Researcher: The target is a lipocalin-like domain-containing protein from Emcibacteraceae, possibly a single domain of it: MAAREKLIGTWKLVSWEISYSPDGAVTCPFGQNPEGILIYSPDGYMSANISQADRSRFNSASVRKASEVEKCMAFESNFSYAGPFTIEGDHVVHRVDHSLNPMMVGTIQRRHMEFIDRSLVLSASETLGEKSRRHRLHWVKAEPNHD

The starting minibinder is: NNGEIEEELAEFFGRLDEDEIVADIRRLIKMGFDDDSIIHIVVERAMKKAKGTPRVRTYAPLYILRLLERVRREEAQ

Predicted starting complex, target first:
Amino acid sequence: MAAREKLIGTWKLVSWEISYSPDGAVTCPFGQNPEGILIYSPDGYMSANISQADRSRFNSASVRKASEVEKCMAFESNFSYAGPFTIEGDHVVHRVDHSLNPMMVGTIQRRHMEFIDRSLVLSASETLGEKSRRHRLHWVKAEPNHD
Amino acid sequence: NNGEIEEELAEFFGRLDEDEIVADIRRLIKMGFDDDSIIHIVVERAMKKAKGTPRVRTYAPLYILRLLERVRREEAQ
């Protein structure tokens, strides 16, 4: 089955780890139980939405009245973007048209794909001089949602 | 609210040795890591040493950022 056909559908996040070289540290930005949904549509679009578990609700019913700290925490505990995708060999390439983080809009996100049964591991490395960090996101195929 | 989070952070970091945290920050700076990487690494190490809530994990980067900025100012003088 071609990689595109395997990719199409809905995925649920299991874990997000970042490993650092040469220090060797491994971190989990959203903790041990991050939550997320990743969708690849047949017409060539994707959407990812990832959150830290158990995000605090605002003390006010009005979003405009939420404190600066509450808004900062809401921003820091979610990671999301959407746009078209293409396949380049063993990589999926996301063009970021929309994001919670405005600094991501207009960027290209290349992710290596590894398919293992019902799992998909998406990974990418960022290099800064001799230092690097490798993001590794483990996804599993979502159960069908009825109705 | 803000006051409860500040108290929770103070309690969490009060169970840790700030001098050791600062030393780790200095080491990572000398290794050439960028600020975002330093914050993630130091927060993860703190969370492993002292039990913290999900709220602490979310807020701890702000506390570490303040220490990191202080260290960078001291080294730039």

Modeller: Every structure and binding outcome here is computed by a prediction model, not measured.

Researcher: Imagine a binder that differs from the starting design only by S37F+I41M. How would its affinity compare?

Modeller: Its predicted affinity is lower. In the binder's third helix, Ser37 rests on the target's Tyr20, and Ile41 on Tyr20 and Ala25. The mutant has no reliable placement on the target. A bulky ring or a longer side chain may crowd this patch, but either mutation could be responsible.

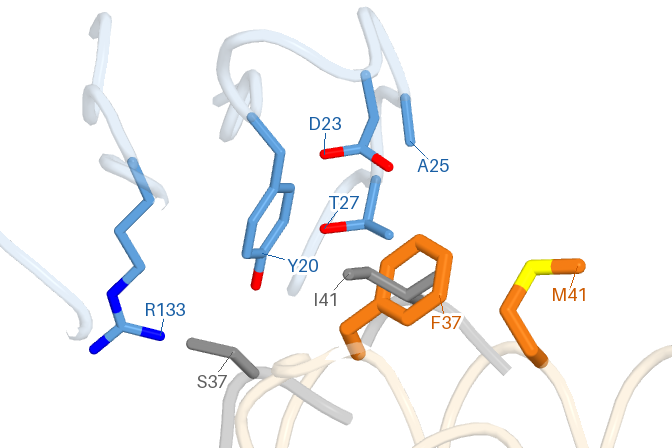
S37F+I41M near the target's Tyr20 and Ala25, with old side chains gray, new ones orange and target residues blue. Throughout, dashed lines are the polar contacts of just the one model drawn; some don't hold up in repeat predictions, and the text doesn't count them.

Researcher: Is binding gained or reduced with R45Y+R57L?

Modeller: Greatly reduced, the model predicts. The binder's Arg45, in helix 3, forms a salt bridge with the target's Asp23. Arg57, in helix 4, hydrogen-bonds to the backbone of the target's Cys28 and touches Gly31. Tyrosine lacks the charge and leucine cannot donate a side-chain hydrogen bond, which may be why no convincing complex emerges.

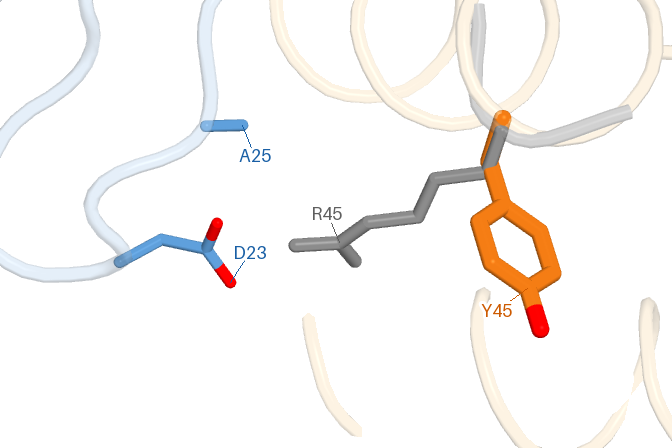
R45Y, overlaid on the earlier pose, near the target's Asp23 and Ala25.

Researcher: How does S37T+T58R change binding?

Modeller: It sharply erodes predicted binding. Thr58, in the binder's helix 4, hydrogen-bonds to the target's Gln52 and lies against Met73. Arginine may be too long there, or threonine's extra methyl at 37 may crowd the target's Tyr20. The mutant's position is too uncertain to tell.

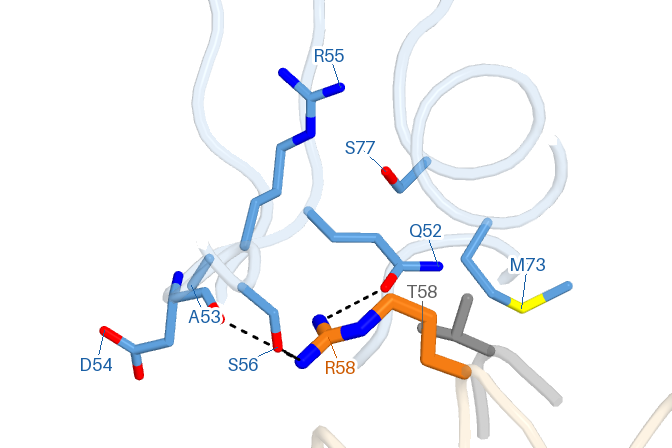
T58R near the target's Gln52 and Met73.

Researcher: Does S37Y+Y59I make this a weaker binder?

Modeller: Yes, it is predicted to be weaker, with no dependable binding arrangement. The binder's Tyr59, in helix 4, covers the target's Val69 and Met73, and isoleucine might not reach as far. Tyrosine at 37 also puts a large ring where a small serine meets the target's Tyr20.

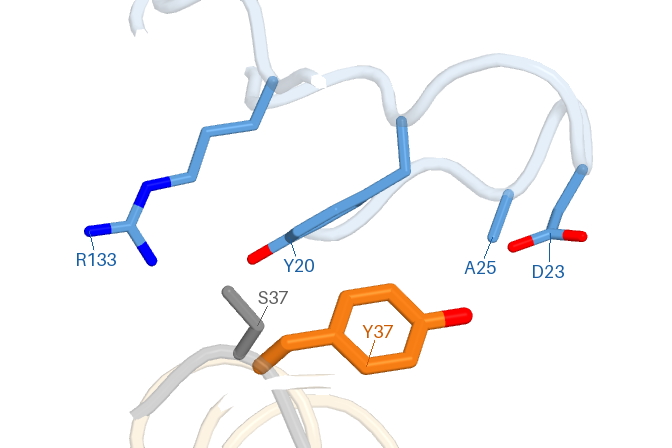
S37Y near the target's Tyr20 and Arg133.

Researcher: Does D34G+Y59W strengthen the binder's hold?

Modeller: No, the modelled hold is far weaker, and the mutant finds no clear position. Asp34, in the binder's loop before helix 3, touches the target's Leu128. Glycine removes that side chain and may loosen the loop, while tryptophan may fit the target's Val69 and Met73 less well than tyrosine. I can't separate those effects.

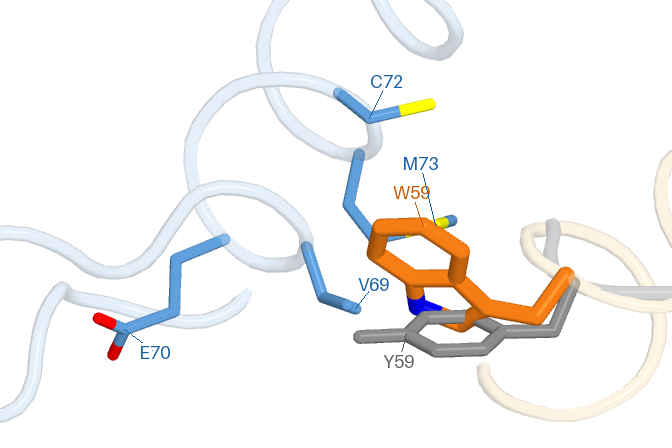
Y59W, overlaid on the earlier pose, near the target's Val69 and Met73.

Researcher: Which binds more tightly, the K51G mutant or the starting design?

Modeller: Neither; they look equivalent in the predictions. Position 51 sits in a binder loop, and neither lysine nor glycine makes lasting contact with the target, which probably explains the tolerance. Lys51 stays.

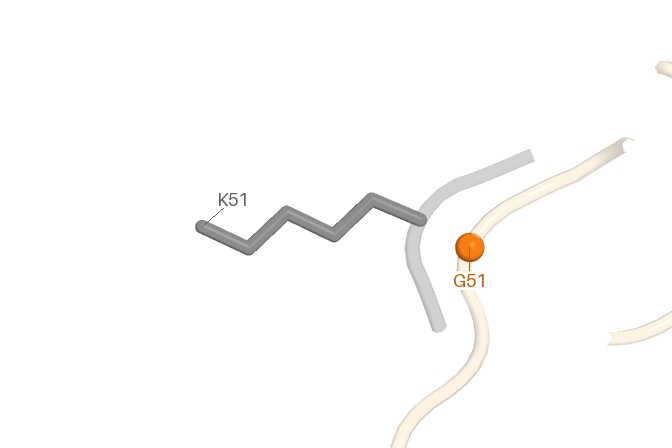
K51G, with no target residue close enough to be drawn.

Researcher: Suppose the only change is F33Y. How does affinity compare?

Modeller: Predicted affinity is roughly unchanged. The binder's loop residue Phe33 nestles against the target's Tyr20, Ser21, Asp23 and Lys131. Tyrosine keeps all but Ser21 and adds a hydrogen bond to Asp23, while the binder's Ile5 and Arg55 pick up the target's Met73. However, the binder's Arg27 and Arg45 lose their salt bridges to Asp23. Gains and losses seem to cancel, and Phe33 stays.

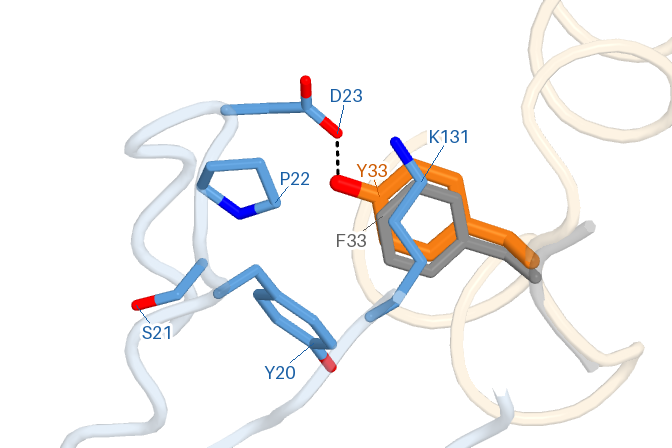
F33Y near the target's Tyr20, Asp23 and Lys131.

Researcher: Would N2S+S37T gain or lose binding?

Modeller: It is expected to lose binding. Asn2, in the binder's first helix, touches the target's Val69, and the shorter serine may fall short. The mutant cannot be placed with confidence. Every replacement of Ser37 so far is larger and fares worse, suggesting limited room by the target's Tyr20, though each comes with a second mutation.

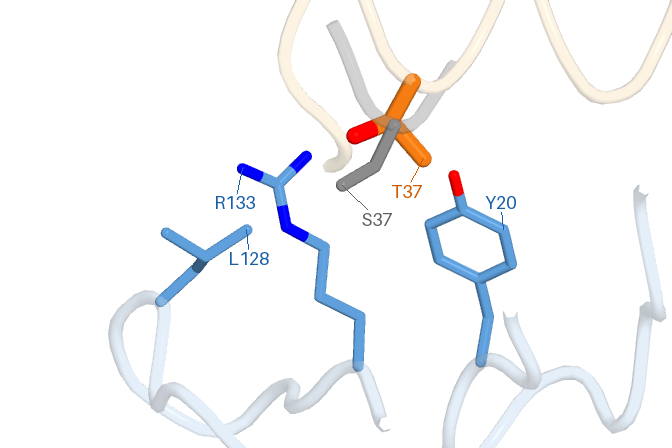
S37T near the target's Tyr20, Leu128 and Arg133.

Researcher: What does D34L do to binding?

Modeller: It erodes binding severely in the prediction, leaving no well-defined complex. Leucine might seem a natural partner for the target's Leu128, yet this mutation alone is enough to do the damage. An aspartate just before a helix often caps it, so Asp34 may shape the binder's loop, or its charge may suit the target's nearby Arg133.

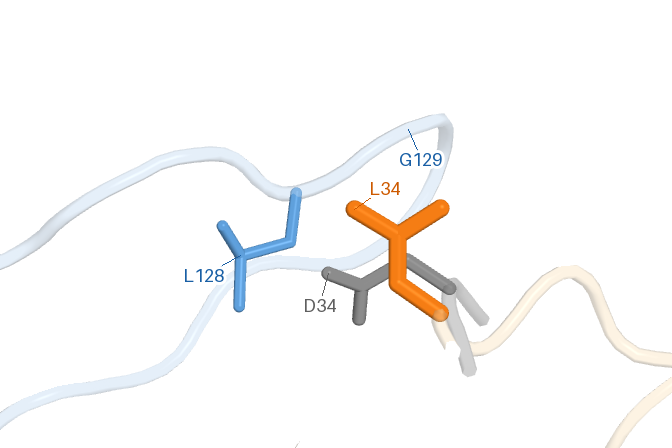
D34L near the target's Leu128 and Gly129.

Researcher: Is the I5L+H40D mutant a weaker binder?

Modeller: Not weaker; it is predicted to be stronger. In the binder's helix 3, His40 hydrogen-bonds to the target's Tyr20. Asp40 fits against both Tyr20 and Thr27 and hydrogen-bonds to each, as suits a carboxylate facing hydroxyl groups. In helix 1, Ile5 has no regular contact, and Leu5 only grazes the target's Val69 and Met73. The binder's Met31 also gains the target's Pro22, while Asp36 loses its salt bridge to the target's Arg133. Asp40 looks the likelier contributor, but it isn't isolated. Both mutations carry forward in the best design so far.

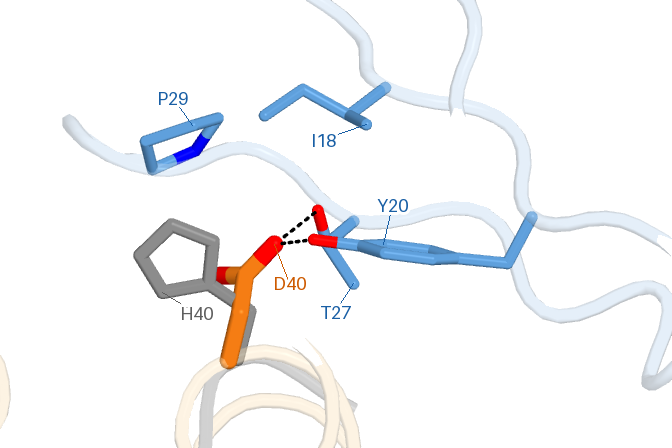
H40D near the target's Tyr20 and Thr27.

Researcher: Does adding D34N+E44M tighten the hold?

Modeller: No, computed binding gets weaker. Glu44, in the binder's helix 3, lies on the target's Thr27 and hydrogen-bonds to the Cys28 backbone. Methionine keeps the packing but loses the bond. Asn34 touches the target's Leu128, which Asp34 doesn't steadily do in the best design so far. The binder also loses its salt bridges to Asp23 and its contact with Pro22. Those lost polar links plausibly outweigh the new contact.

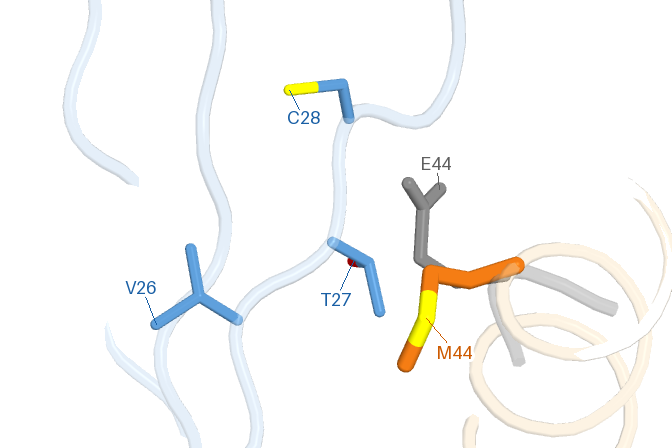
E44M near the target's Thr27 and Cys28.

Researcher: Compare D36Y with the best design so far. Which binds more tightly?

Modeller: The D36Y mutant, according to the model. Asp36, in the binder's helix 3, now only brushes the target's Arg133. Tyrosine settles against both Ile18 and Arg133, its ring suiting a hydrophobic side chain and arginine's flat end. The binder's Asp34 also gains a salt bridge to Arg133, and Leu5 packs against the target's Met73. The mutation appears to add packing while a neighbour supplies the charge pairing. Tyr36 is kept.

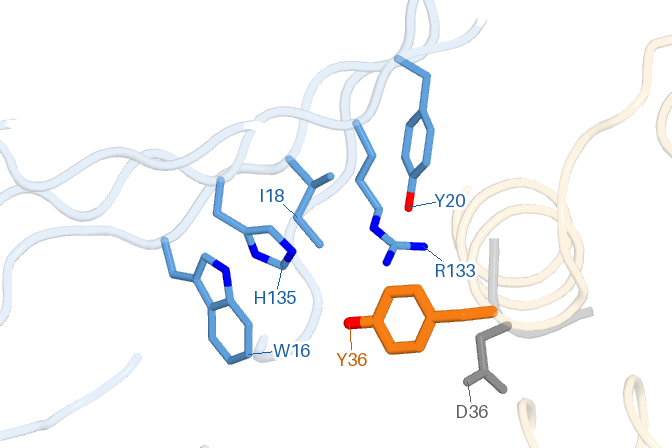
D36Y near the target's Ile18 and Arg133.

Researcher: Picture the best design so far with G32Q+E44K. How would its affinity compare?

Modeller: Predicted affinity is much lower, with no trustworthy pose. The binder's loop residue Gly32 just skims the target's Lys131, and glutamine may strain a turn that suits glycine. At 44, lysine reverses the charge and, like methionine, cannot accept the hydrogen bond glutamate makes with the target's Cys28 backbone. Either could matter.

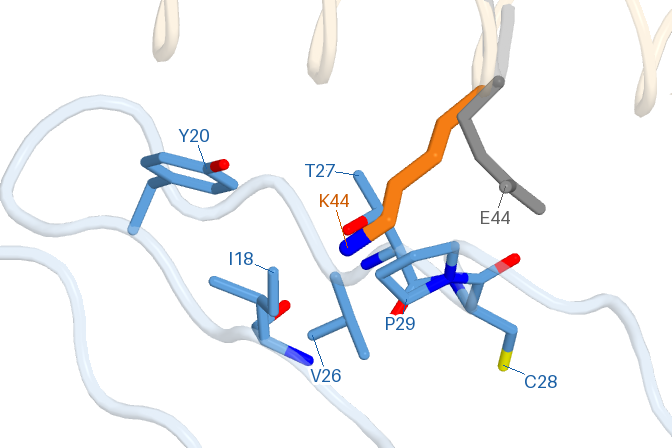
E44K, overlaid on the earlier pose, near the target's Thr27 and Cys28.

Researcher: Is binding gained or reduced with N1Y+D40I?

Modeller: Heavily reduced in the model, and the binder's placement becomes uncertain. Asn1, at the binder's tip, hardly meets the target's Asn59. Asp40 is more engaged, and isoleucine cannot reproduce its hydrogen bonds to the target's Tyr20 and Thr27. That is the likelier cause, although Tyr1 may contribute.

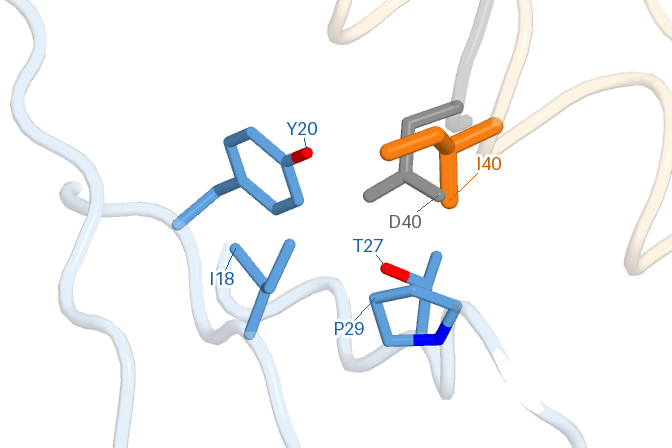
D40I near the target's Tyr20 and Thr27.

Researcher: How does R27L+D34K affect binding?

Modeller: It erodes predicted binding badly, and no credible complex remains. Arg27, in the binder's helix 2, pairs with the target's Asp23, and Asp34 with the target's Arg133. Leucine removes the first salt bridge, while lysine replaces the second with like charges that presumably repel.

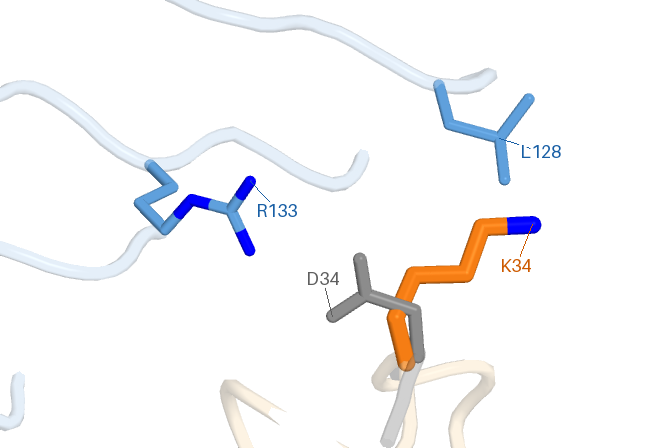
D34K, overlaid on the earlier pose, near the target's Leu128 and Arg133.

Researcher: Does T58P+P61R make it a weaker binder?

Modeller: No, a stronger one by prediction. Both positions are in the binder's helix 4. Thr58 hydrogen-bonds to the target's Gln52 and touches Met73 and Glu76; proline keeps only Met73. Pro61 has no consistent contact, whereas Arg61 forms a salt bridge with the target's Glu76 and hydrogen-bonds to the backbones of Pro29 and Glu76.

Elsewhere, the binder's Asn2 gains a hydrogen bond to Asn59, Asp34 touches Leu128, and Leu62 meets Met73. Leu5 leaves Met73, and Arg27 and Met31 lose their contacts with Asp23. Arginine's reach and charge plausibly drive the gain, though moving the proline toward the helix start may also help. Both mutations are kept.

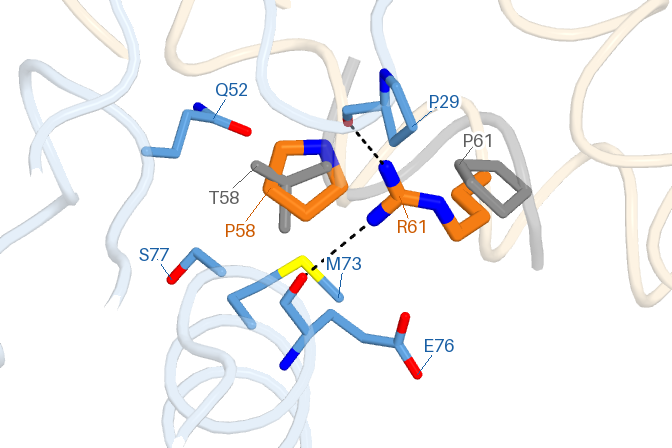
T58P+P61R near the target's Pro29, Gln52, Met73 and Glu76.

Researcher: Which design is best overall?

Modeller: That mutant, which carries I5L+D36Y+H40D+T58P+P61R. It is predicted to bind far better than the start, with a confidently modelled interface.

Its sequence is: NNGELEEELAEFFGRLDEDEIVADIRRLIKMGFDDYSIIDIVVERAMKKAKGTPRVRPYARLYILRLLERVRREEAQ

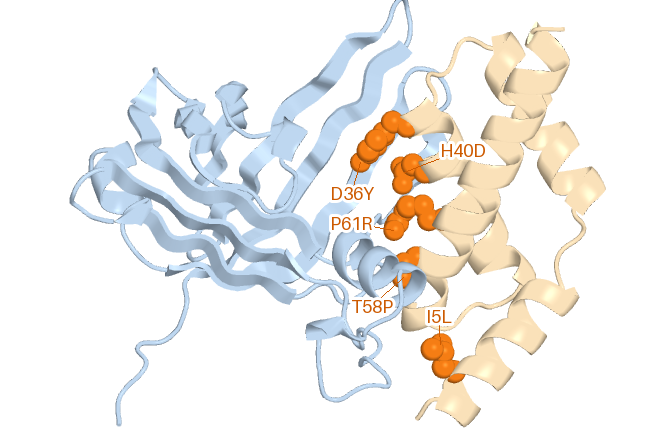
The final complex, with the target pale blue, the binder pale orange and side chains that differ from the start as orange spheres.

Researcher: What does this target want from a binder?

Modeller: The predictions favor a helix 3 closely matched to the target's strands. That means an aromatic ring at binder position 36 against Ile18 and Arg133, a small serine at 37 beside Tyr20, and isoleucine at 41 over Tyr20 and Ala25. They also favor hydrogen-bond acceptors: Asp40 for the target's Tyr20 and Thr27, and Glu44 for its Cys28 backbone. In the preceding loop, position 33 takes phenylalanine or tyrosine, and 34 prefers aspartate, paired with the target's Arg133.

On helix 4, they favor Pro58, Tyr59 and Leu62 around the target's Met73, with Arg57 reaching the Cys28 backbone and Arg61 reaching Glu76 and Pro29. Salt bridges to the target's Asp23 seem less essential, since the final design does without them.

The clearest thing to avoid is leucine at 34. Other replacements there, larger residues at 37, and loss of the acceptors at 40 and 44 or the arginine at 57 also look unfavorable, though that evidence comes from paired mutations.